Mutating a nanobody against an archaeal lipoate--protein ligase

A tyrosine on a strand of the target was the landmark of this site, flanked by valines, a leucine and glycine-rich loops. The target was an archaeal lipoate--protein ligase, possibly just one domain of it, and the binder was a nanobody. All structures and effects described here came from computation, and none was checked by experiment.

Target sequence: MKKEVTTKKAGGKLLRVKVDYTGDTINNVVLGGDFFMHPEEKIEELENSLKNTKVADVKKRVYEVVDGVVLYGVDADTIVESVLEAAK

Starting nanobody: QVQLQESGGGLVQAGDSLRLSCAASGRSISDLDMGWFRQAPGKEREFVAASARKNYYADSVKGRFTISRNNAKNTVYLQMNSLKPEDTAVYYCVAAEKTPNGSPTFFEDTDYWGQGTQVTVSS

A model of the two together, with the target as the first chain:
């Protein structure tokens, strides 16, 4: 099943999340939008960390990847919430 | 509830050094994630450096710029060495709440920003 969520937290940047999922398992995630992450390669690392992942594990994996990453225009909880919303 | 005032900008030649200061009031910077962003005319504000659990640098400034703190003076610094014309911008200091996940996170509209200090690097 494929679903897309677009979110903009007040004062933030656009976050677009595409999820391909089966039941409670996330097969793949694509992140897009106008936010910034440093190092920039952490965006792809985050997408890869969520492949073949149970929805219950999303928060843990997002938090692990973004630990020590600089975020501009989005926060970790908005990423988590958007992935979970897209996998509904 | 946090006020930030940048200083130390100016006109310099390529290869010169400058040190920017950001004096904070209202709260102790030891409780905050601190950063420097910059904005050239017609461009989006871009990340330069952050001081959190560790120091972070944009790739374009790594090895040339150093962020540091003096908690006793409630002040953050940006030491800028080997300046290039591409470094020309208004430099902004920012303060944000620490995050529980260790990710320093900044928002243009909802965090605390200074008024900016102009750095101009001529060739």
């Amino acid at each position: 099943m494929k679903k897309e969520v677009t979110t903009k937290k007040a004062g933030g940047k656009l976050l677009r999340v595409k999820v391909d999922y089966t039941g409670d398992t996330i097969n793949n995630v694509v992140l897009g939008g106008d936010f910034f992450m440093h190092p920039e390669e952490k965006i792809e690392e985050l997408e890869n960390s969520l492949k073949n992942t149970k929805v219950a594990d999303v928060k843990k994996r997002v938090y692990e990847v973004v630990d020590g990453v600089v975020l501009y225009g989005v926060d970790a909880d908005t990423i988590v919430e958007s992935v979970l919303e897209a996998a509904k | 509830q946090v006020q930030l005032q940048e200083s130390g900008g100016g006109l310099v030649q390529a290869g010169d050094s400058l040190r920017l200061s950001c004096a904070a009031s209202g709260r102790s910077i030891s409780d905050l994630d601190m950063g420097w962003f910059r904005q050239a005319p017609g461009k989006e504000r871009e990340f330069v450096a952050a001081s959190a659990r560790k120091n972070y640098y944009a790739d374009s400034v790594k090895g040339r710029f150093t962020i540091s703190r003096n908690n006793a003076k409630n002040t953050v610094y940006l030491q800028m060495n080997s300046l290039k014309p591409e470094d020309t911008a208004v430099y902004y200091c920012v303060a944000a709440e620490k995050t529980p996940n260790g990710s320093p996170t900044f928002f243009e509209d909802t965090d605390y920003w200074g008024q900016g200090t102009q750095v101009t690097v001529s060739s």

Residues are numbered sequentially along each chain, without an antibody numbering scheme. At the start, the binder's CDR3 loop lay along the target's Val70 to Gly73, making backbone hydrogen bonds. Its CDR2 loop reached the target's His38 and Asp67, while framework residues Phe37 and Trp113 met the target's Tyr72. Every mutation was made in the binder, and each variant was compared with the baseline, the best design up to that point.

1. The first variant changed Ala58 to Asn in CDR2 and Gly102 to Asn in CDR3. The alanine had grazed the target's His38, and the glycine its Asp67 and Gly68. The pair was predicted to be harmless but no improvement, so the baseline stayed. Asn102 hydrogen-bonded to Asp67 and made a backbone bond with Gly68, but the binder's Arg53 lost its salt bridge to Asp67. Gains and losses may have cancelled.

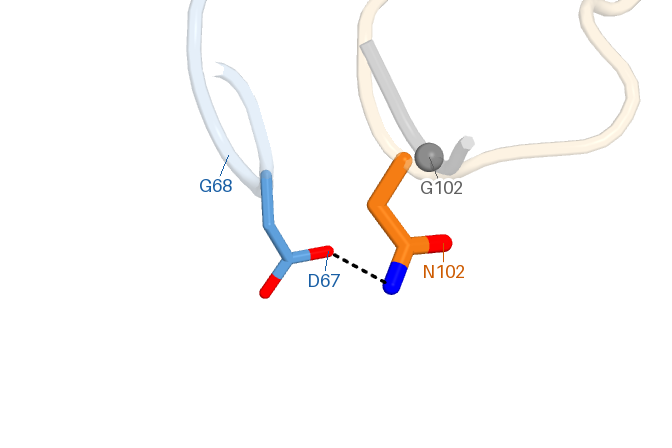
Gly102 to Asn beside the target's Asp67 and Gly68, with the old side chain gray, the new one orange and target residues blue. Dashes in these pictures mark polar contacts in a single prediction; some don't hold up in repeat predictions, and the text doesn't count them.

2. Thr105 to Val and Phe107 to Ile both lay in CDR3. The threonine had touched the target's Leu71 and Asp75, while the phenylalanine spanned Lys9, Gly12 and Gly73 to Asp75. The predicted effect was strongly negative. Val105 kept both neighbors, and Ile107 reached Gly11, Gly73 and Val74. Valine resembles threonine without the hydroxyl, whose loss beside an aspartate may have mattered, although neither mutation was isolated.

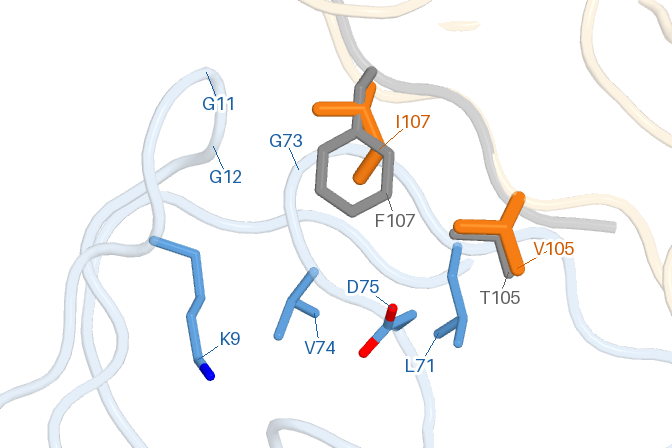
Phe107 to Ile and Thr105 to Val near the target's Leu71, Gly73 and Asp75.

3. Asp59 to Glu, in CDR2, accompanied Gly102 to Ile. The old residues had only brushed the target, at His38 and at Asp67 and Gly68 respectively. This variant was expected to reduce affinity sharply, and it had no reliable placement on the target. A branched side chain may have restricted a backbone shape available to glycine.

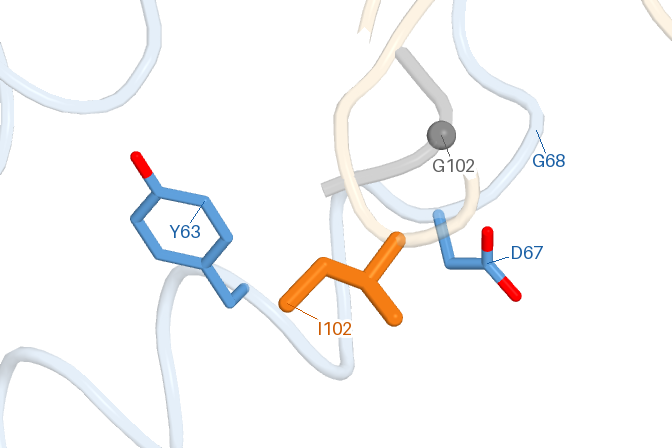
Gly102 to Ile near the target's Tyr63, Asp67 and Gly68.

4. Tyr56 to Asp replaced a CDR2 ring resting on the target's Gly68 and Val70, while Gly102 to Arg altered the light contact with Asp67. The combination was computed to be highly unfavorable, leaving the binding position uncertain. A charge is probably a poor substitute for a ring against valine, and the long arginine may not have fitted.

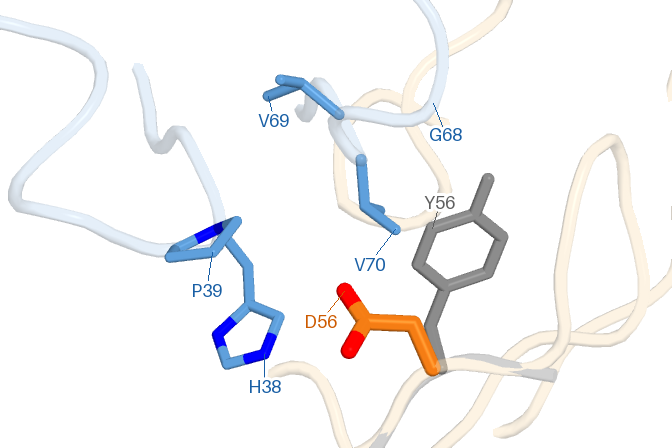
Tyr56 to Asp, laid onto the earlier design's pose, near the target's Gly68 and Val70.

5. In CDR3, Ser103 to Arg came with Thr110 to Met. The serine had sat against the target's Val66, and the threonine at the edge of Ala10 and Gly11. Binding was predicted to weaken greatly. No dependable arrangement emerged, so crowding by the arginine near Val66 was only a possible explanation.

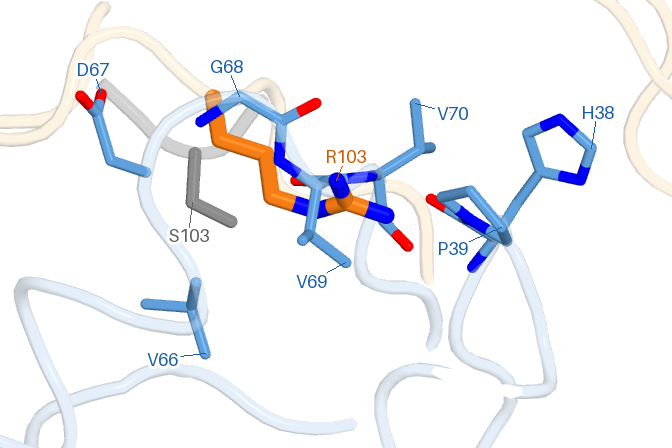
Ser103 to Arg, laid onto the earlier design's pose, beside the target's Val66 to Val70.

6. Ser103 to Gly and Thr105 to Ser shrank the residues facing the target's Val66 and its Leu71 and Asp75, respectively. The predicted effect was neutral, and the baseline was retained. Gly103 formed a backbone hydrogen bond with Val66, and Ser105 bonded to the backbone of Val74 while still touching Asp75. These bonds perhaps made up for lost packing, including that between the binder's Phe47 and the target's Phe36.

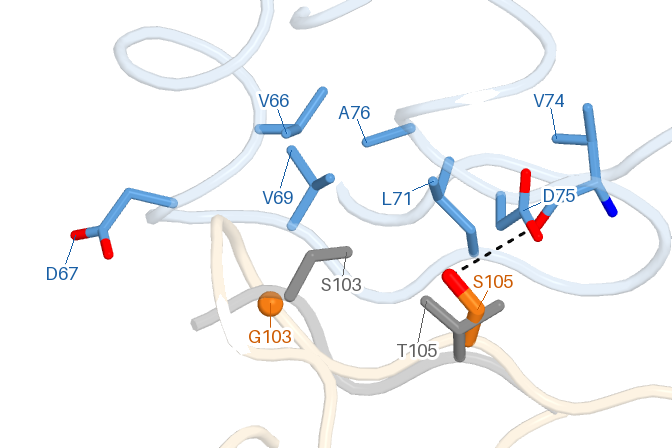
Thr105 to Ser and Ser103 to Gly near the target's Val66, Val74 and Asp75.

7. Ala50 to Tyr and Thr105 to Phe introduced rings where a CDR2 alanine had skimmed the target's Val70 and the threonine had met Leu71 and Asp75. Together they were predicted to be very harmful. The complex could not be modelled with confidence, plausibly because one or both rings lacked room.

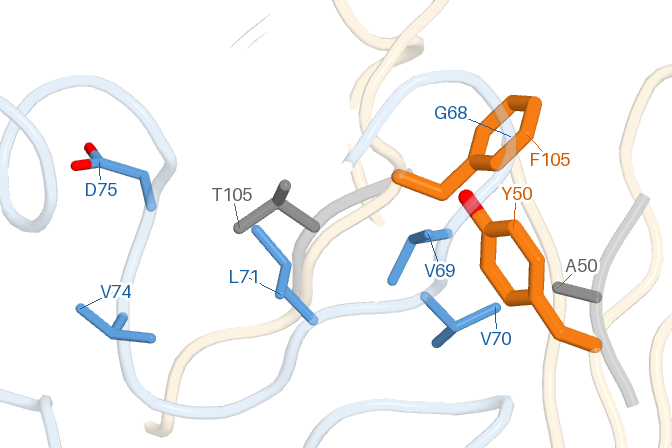
Thr105 to Phe and Ala50 to Tyr near the target's Val70, Leu71 and Asp75.

8. Tyr56 to Ser and Phe106 to Leu replaced two rings that shared the target's Val70. Phe106, in CDR3, had also made backbone hydrogen bonds with Leu71 and Gly73. The variant was computed to be unfavorable. Leu106 preserved those bonds but no longer covered Val70, and Ser56 hardly reached it, suggesting that backbone pairing needed support from nonpolar packing.

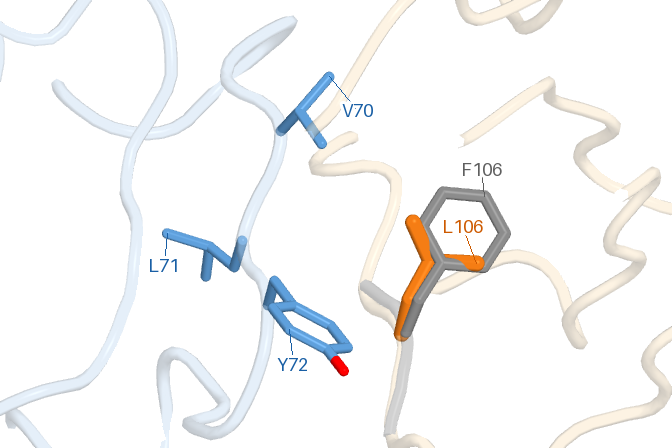
Phe106 to Leu beside the target's Val70, Leu71 and Tyr72.

9. Thr105 to Val, facing the target's Leu71 and Asp75, was next paired with Phe107 to Asn, at the broad contact around Gly12 and Gly73. Affinity was expected to fall steeply. Val105 again kept its neighbors, while Asn107 made only glancing contacts. The polar amide may have covered the glycines poorly, but the valine shared with variant 2 was also suspect.

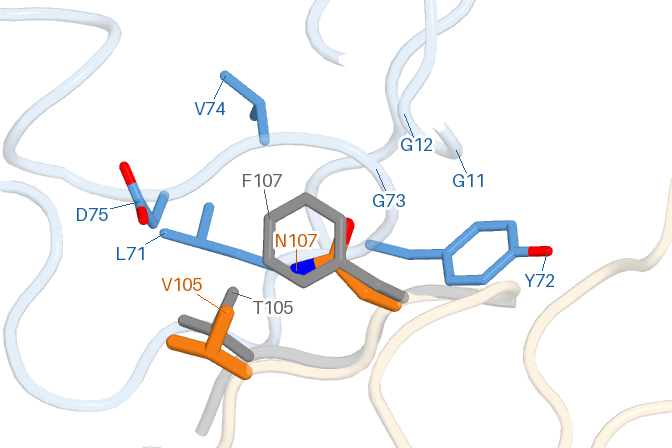
Phe107 to Asn and Thr105 to Val near the target's Gly12, Gly73 and Asp75.

10. Tyr56 to Gln and Phe106 to Tyr again altered the two residues lying on the target's Val70. These mutations were predicted to weaken binding. Gln56 still touched Val70 and bonded to the Gly68 backbone, but the binder shifted. Tyr106 moved toward Val74 and Asp75, and both it and Pro104 lost their backbone bonds to the target. That broken pairing, along with the loss of Arg53's salt bridge, probably outweighed the new bond.

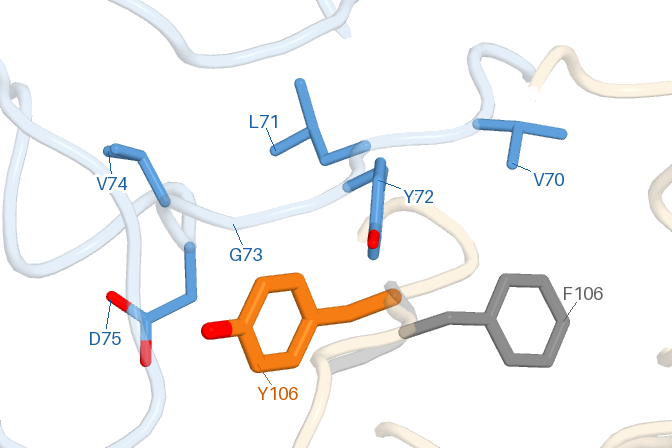
Phe106 to Tyr along the target's Val70 to Asp75.

11. Ser103 to Leu and Thr105 to Ile placed larger nonpolar groups at the contacts with the target's Val66, Leu71 and Asp75. The predicted effect was severely negative, with no trustworthy bound structure. Set beside variant 6, this suggested that at least one of these positions needed to remain small or polar.

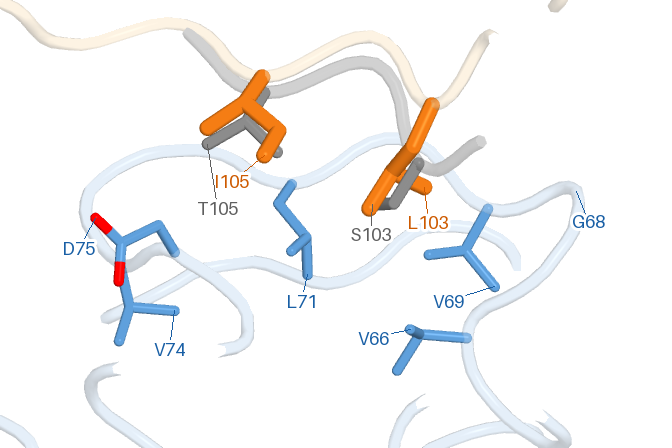
Ser103 to Leu and Thr105 to Ile near the target's Val66, Leu71 and Asp75.

12. Phe106 to Tyr and Phe107 to Tyr added a hydroxyl to the ring on the target's Val70 and to the ring spanning Lys9 to Asp75 across two loops. The additions were predicted to be harmful. Tyr106 held the original contacts, and Tyr107 even gained hydrogen bonds to Asp75. The contacts did not explain the decline, though partly burying a hydroxyl can carry a cost.

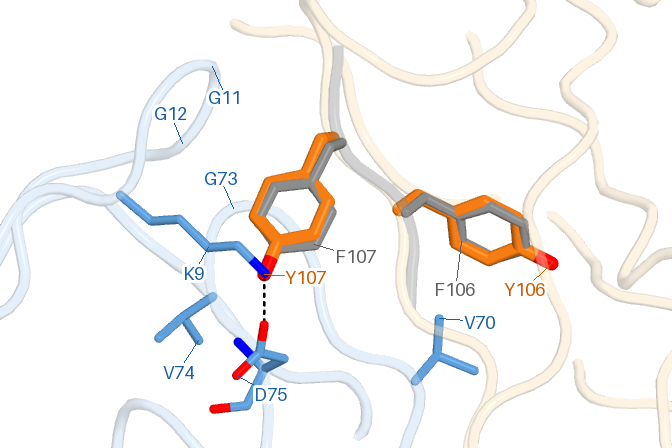
Phe107 to Tyr and Phe106 to Tyr near the target's Lys9, Val70 and Asp75.

13. Phe107 to Asp was combined with Asp109 to Asn, also in CDR3. The ring had covered the target's Gly12, Gly73 and their neighbors, and the aspartate had touched Gly11. A large reduction in affinity was expected. Asp107 and Asn109 bonded to the backbones of Gly12 and Gly11, respectively, but all packing at position 107 vanished. A negative charge near the target's Asp75 may have added to the cost.

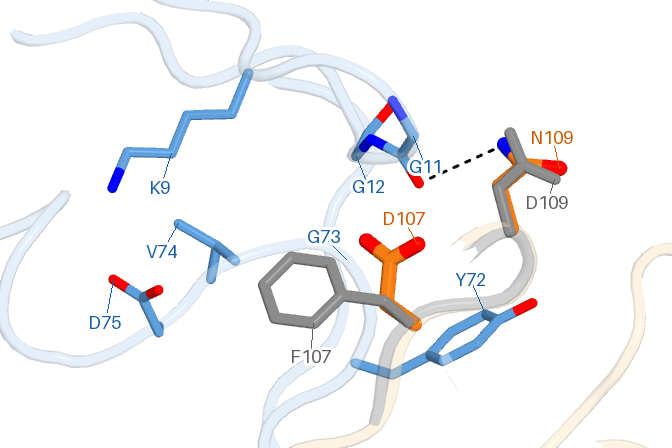
Phe107 to Asp and Asp109 to Asn near the target's Gly11, Gly12 and Asp75.

14. Phe106 to Asn and Asp109 to Gly removed the side chains lying against the target's Val70 and Gly11. This was computed to be deeply unfavorable, and the binder's position was left in doubt. Losing the nonpolar ring seemed a likely cause, although glycine could also have loosened the loop.

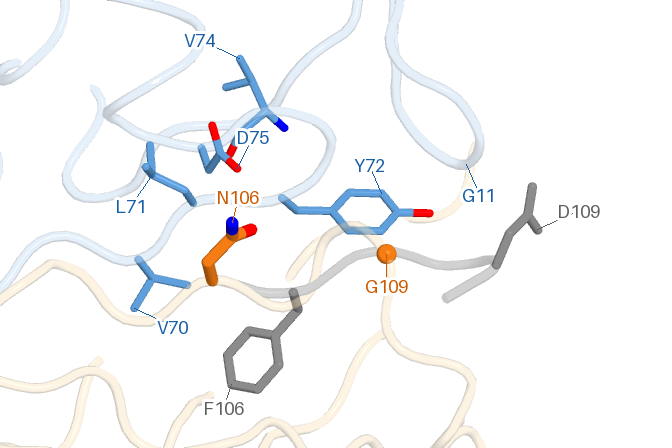
Phe106 to Asn and Asp109 to Gly near the target's Gly11, Val70 and Leu71.

15. Lys54 to His changed a CDR2 residue with no consistent target contact, and Phe106 to Ile changed the ring on the target's Val70. The variant was predicted to weaken binding drastically. His54 also found no stable partner. The binder shifted, Ile106 settled against Leu71 and Asp75, and the backbone bonds from positions 104 and 106 disappeared. Nonpolar character alone was apparently not enough to hold the loop in register.

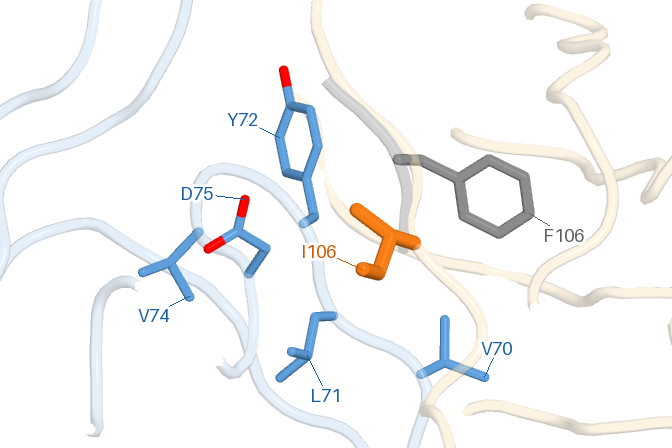
Phe106 to Ile near the target's Val70, Leu71 and Asp75.

16. Asn101 to Ser and Glu108 to Asp shortened two CDR3 side chains. The asparagine had leaned on the target's Tyr63, and the glutamate had both touched and hydrogen-bonded to Tyr72. The pair was predicted to be helpful and became the baseline. Both new residues kept those interactions. The binder's Pro100 gained contact with Tyr63 and its Tyr56 with Val69, while Trp113 left Tyr72. Shorter side chains may have allowed a closer fit with less flexibility to lose.

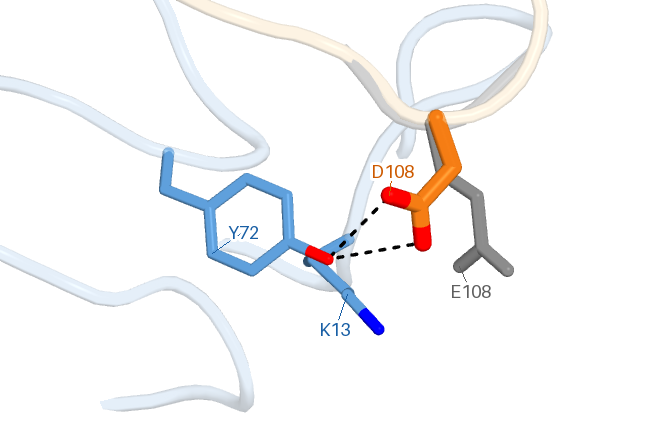
Glu108 to Asp near the target's Lys13 and Tyr72.

17. On this baseline, Ala50 to Leu and Arg53 to Tyr altered a faint contact with the target's Val70 and the salt bridge to Asp67. Their predicted effect was strongly negative, and they were discarded. Leu50 added no real packing, Tyr53 only brushed Asp67 and Gly68, and the recent contacts with Val69 and Tyr63 were lost. Because variant 1 had tolerated losing the salt bridge, bulk at position 50 may have contributed.

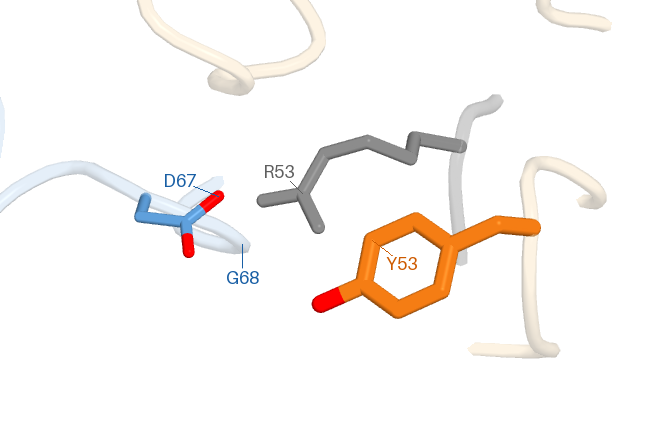
Arg53 to Tyr beside the target's Asp67 and Gly68.

18. Tyr57 to Pro, in CDR2, came with Phe107 to Ile. The tyrosine's backbone had bonded to the target's His38, and the phenylalanine had spanned the loops around Gly12 and Gly73. The mutations were expected to enhance affinity, and both entered the baseline. Pro57 kept the bond and may have stiffened CDR2. Ile107 touched only Gly73, but the binder's Arg45 reached Tyr72, Gly102 bonded to Gly68 and Ser103 met Leu71. Isoleucine was evidently acceptable in this setting, which cast more suspicion on Val105 in variant 2.

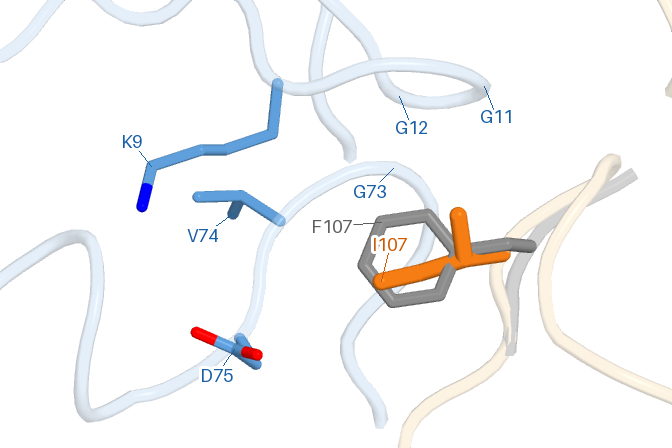
Phe107 to Ile near the target's Gly12, Gly73 and Val74.

19. Pro100 to Glu and Pro104 to Ile replaced two CDR3 prolines. The first had lightly touched the target's Tyr63, while the second lay on Gly68 and Val70 with a backbone bond to Leu71. The change was computed to be favorable and was carried forward. Glu100 rested against Tyr63, and Ile104 kept the old contacts while adding a backbone bond with Val69. Proline has no backbone NH, so replacing it probably extended the strand pairing, though the two mutations were not separated.

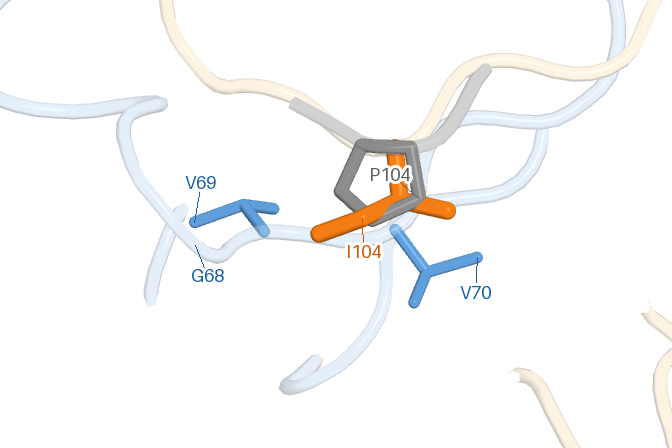
Pro104 to Ile beside the target's Gly68, Val69 and Val70.

Variant 19 was the best design overall, with a confidently modelled interface and much stronger predicted binding than the start. It carried Tyr57 to Pro, Pro100 to Glu, Asn101 to Ser, Pro104 to Ile, Phe107 to Ile and Glu108 to Asp. Its Glu44 also formed a salt bridge with the target's Lys13, while the bridge from Arg53 was absent.

Final nanobody: QVQLQESGGGLVQAGDSLRLSCAASGRSISDLDMGWFRQAPGKEREFVAASARKNYPADSVKGRFTISRNNAKNTVYLQMNSLKPEDTAVYYCVAAEKTESGSITFIDDTDYWGQGTQVTVSS

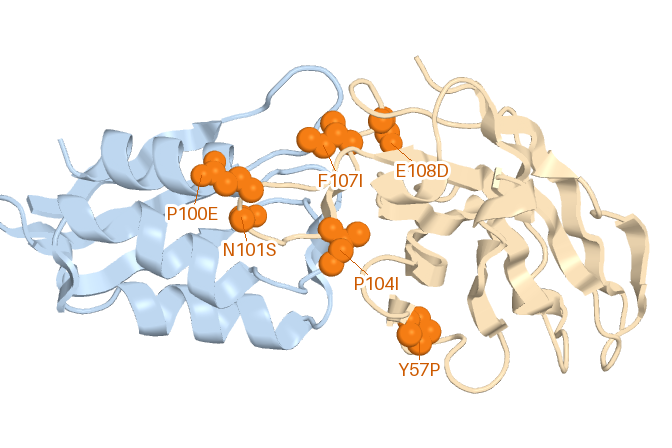
The whole final complex, with the target pale blue, the binder pale orange and side chains that differ from the start as orange spheres.

The predictions favored a CDR3 that paired its backbone with the target's Gly68, Val69, Leu71 and Gly73, helped by a nonpolar residue with a free NH at binder position 104. They favored covering the target's Val70 with the binder's Phe47, Tyr56, Ile104 and Phe106, and every variant replacing Tyr56 or Phe106 fared worse. The target's Tyr72 suited a short acidic hydrogen-bond partner at position 108, with framework side chains around it. Its Tyr63 was met by Glu100 and Ser101, and its His38 by the backbone of Pro57.

Elsewhere in the binder, the predictions favored small residues at 50, 102 and 103, threonine or serine at 105, and a nonpolar side chain at 107. Since mutations always came in pairs, these preferences remained inferences. The changes to avoid were added bulk at the small positions, loss of the hydroxyl at 105, and polar replacements that gave up packing or backbone pairing for an isolated hydrogen bond.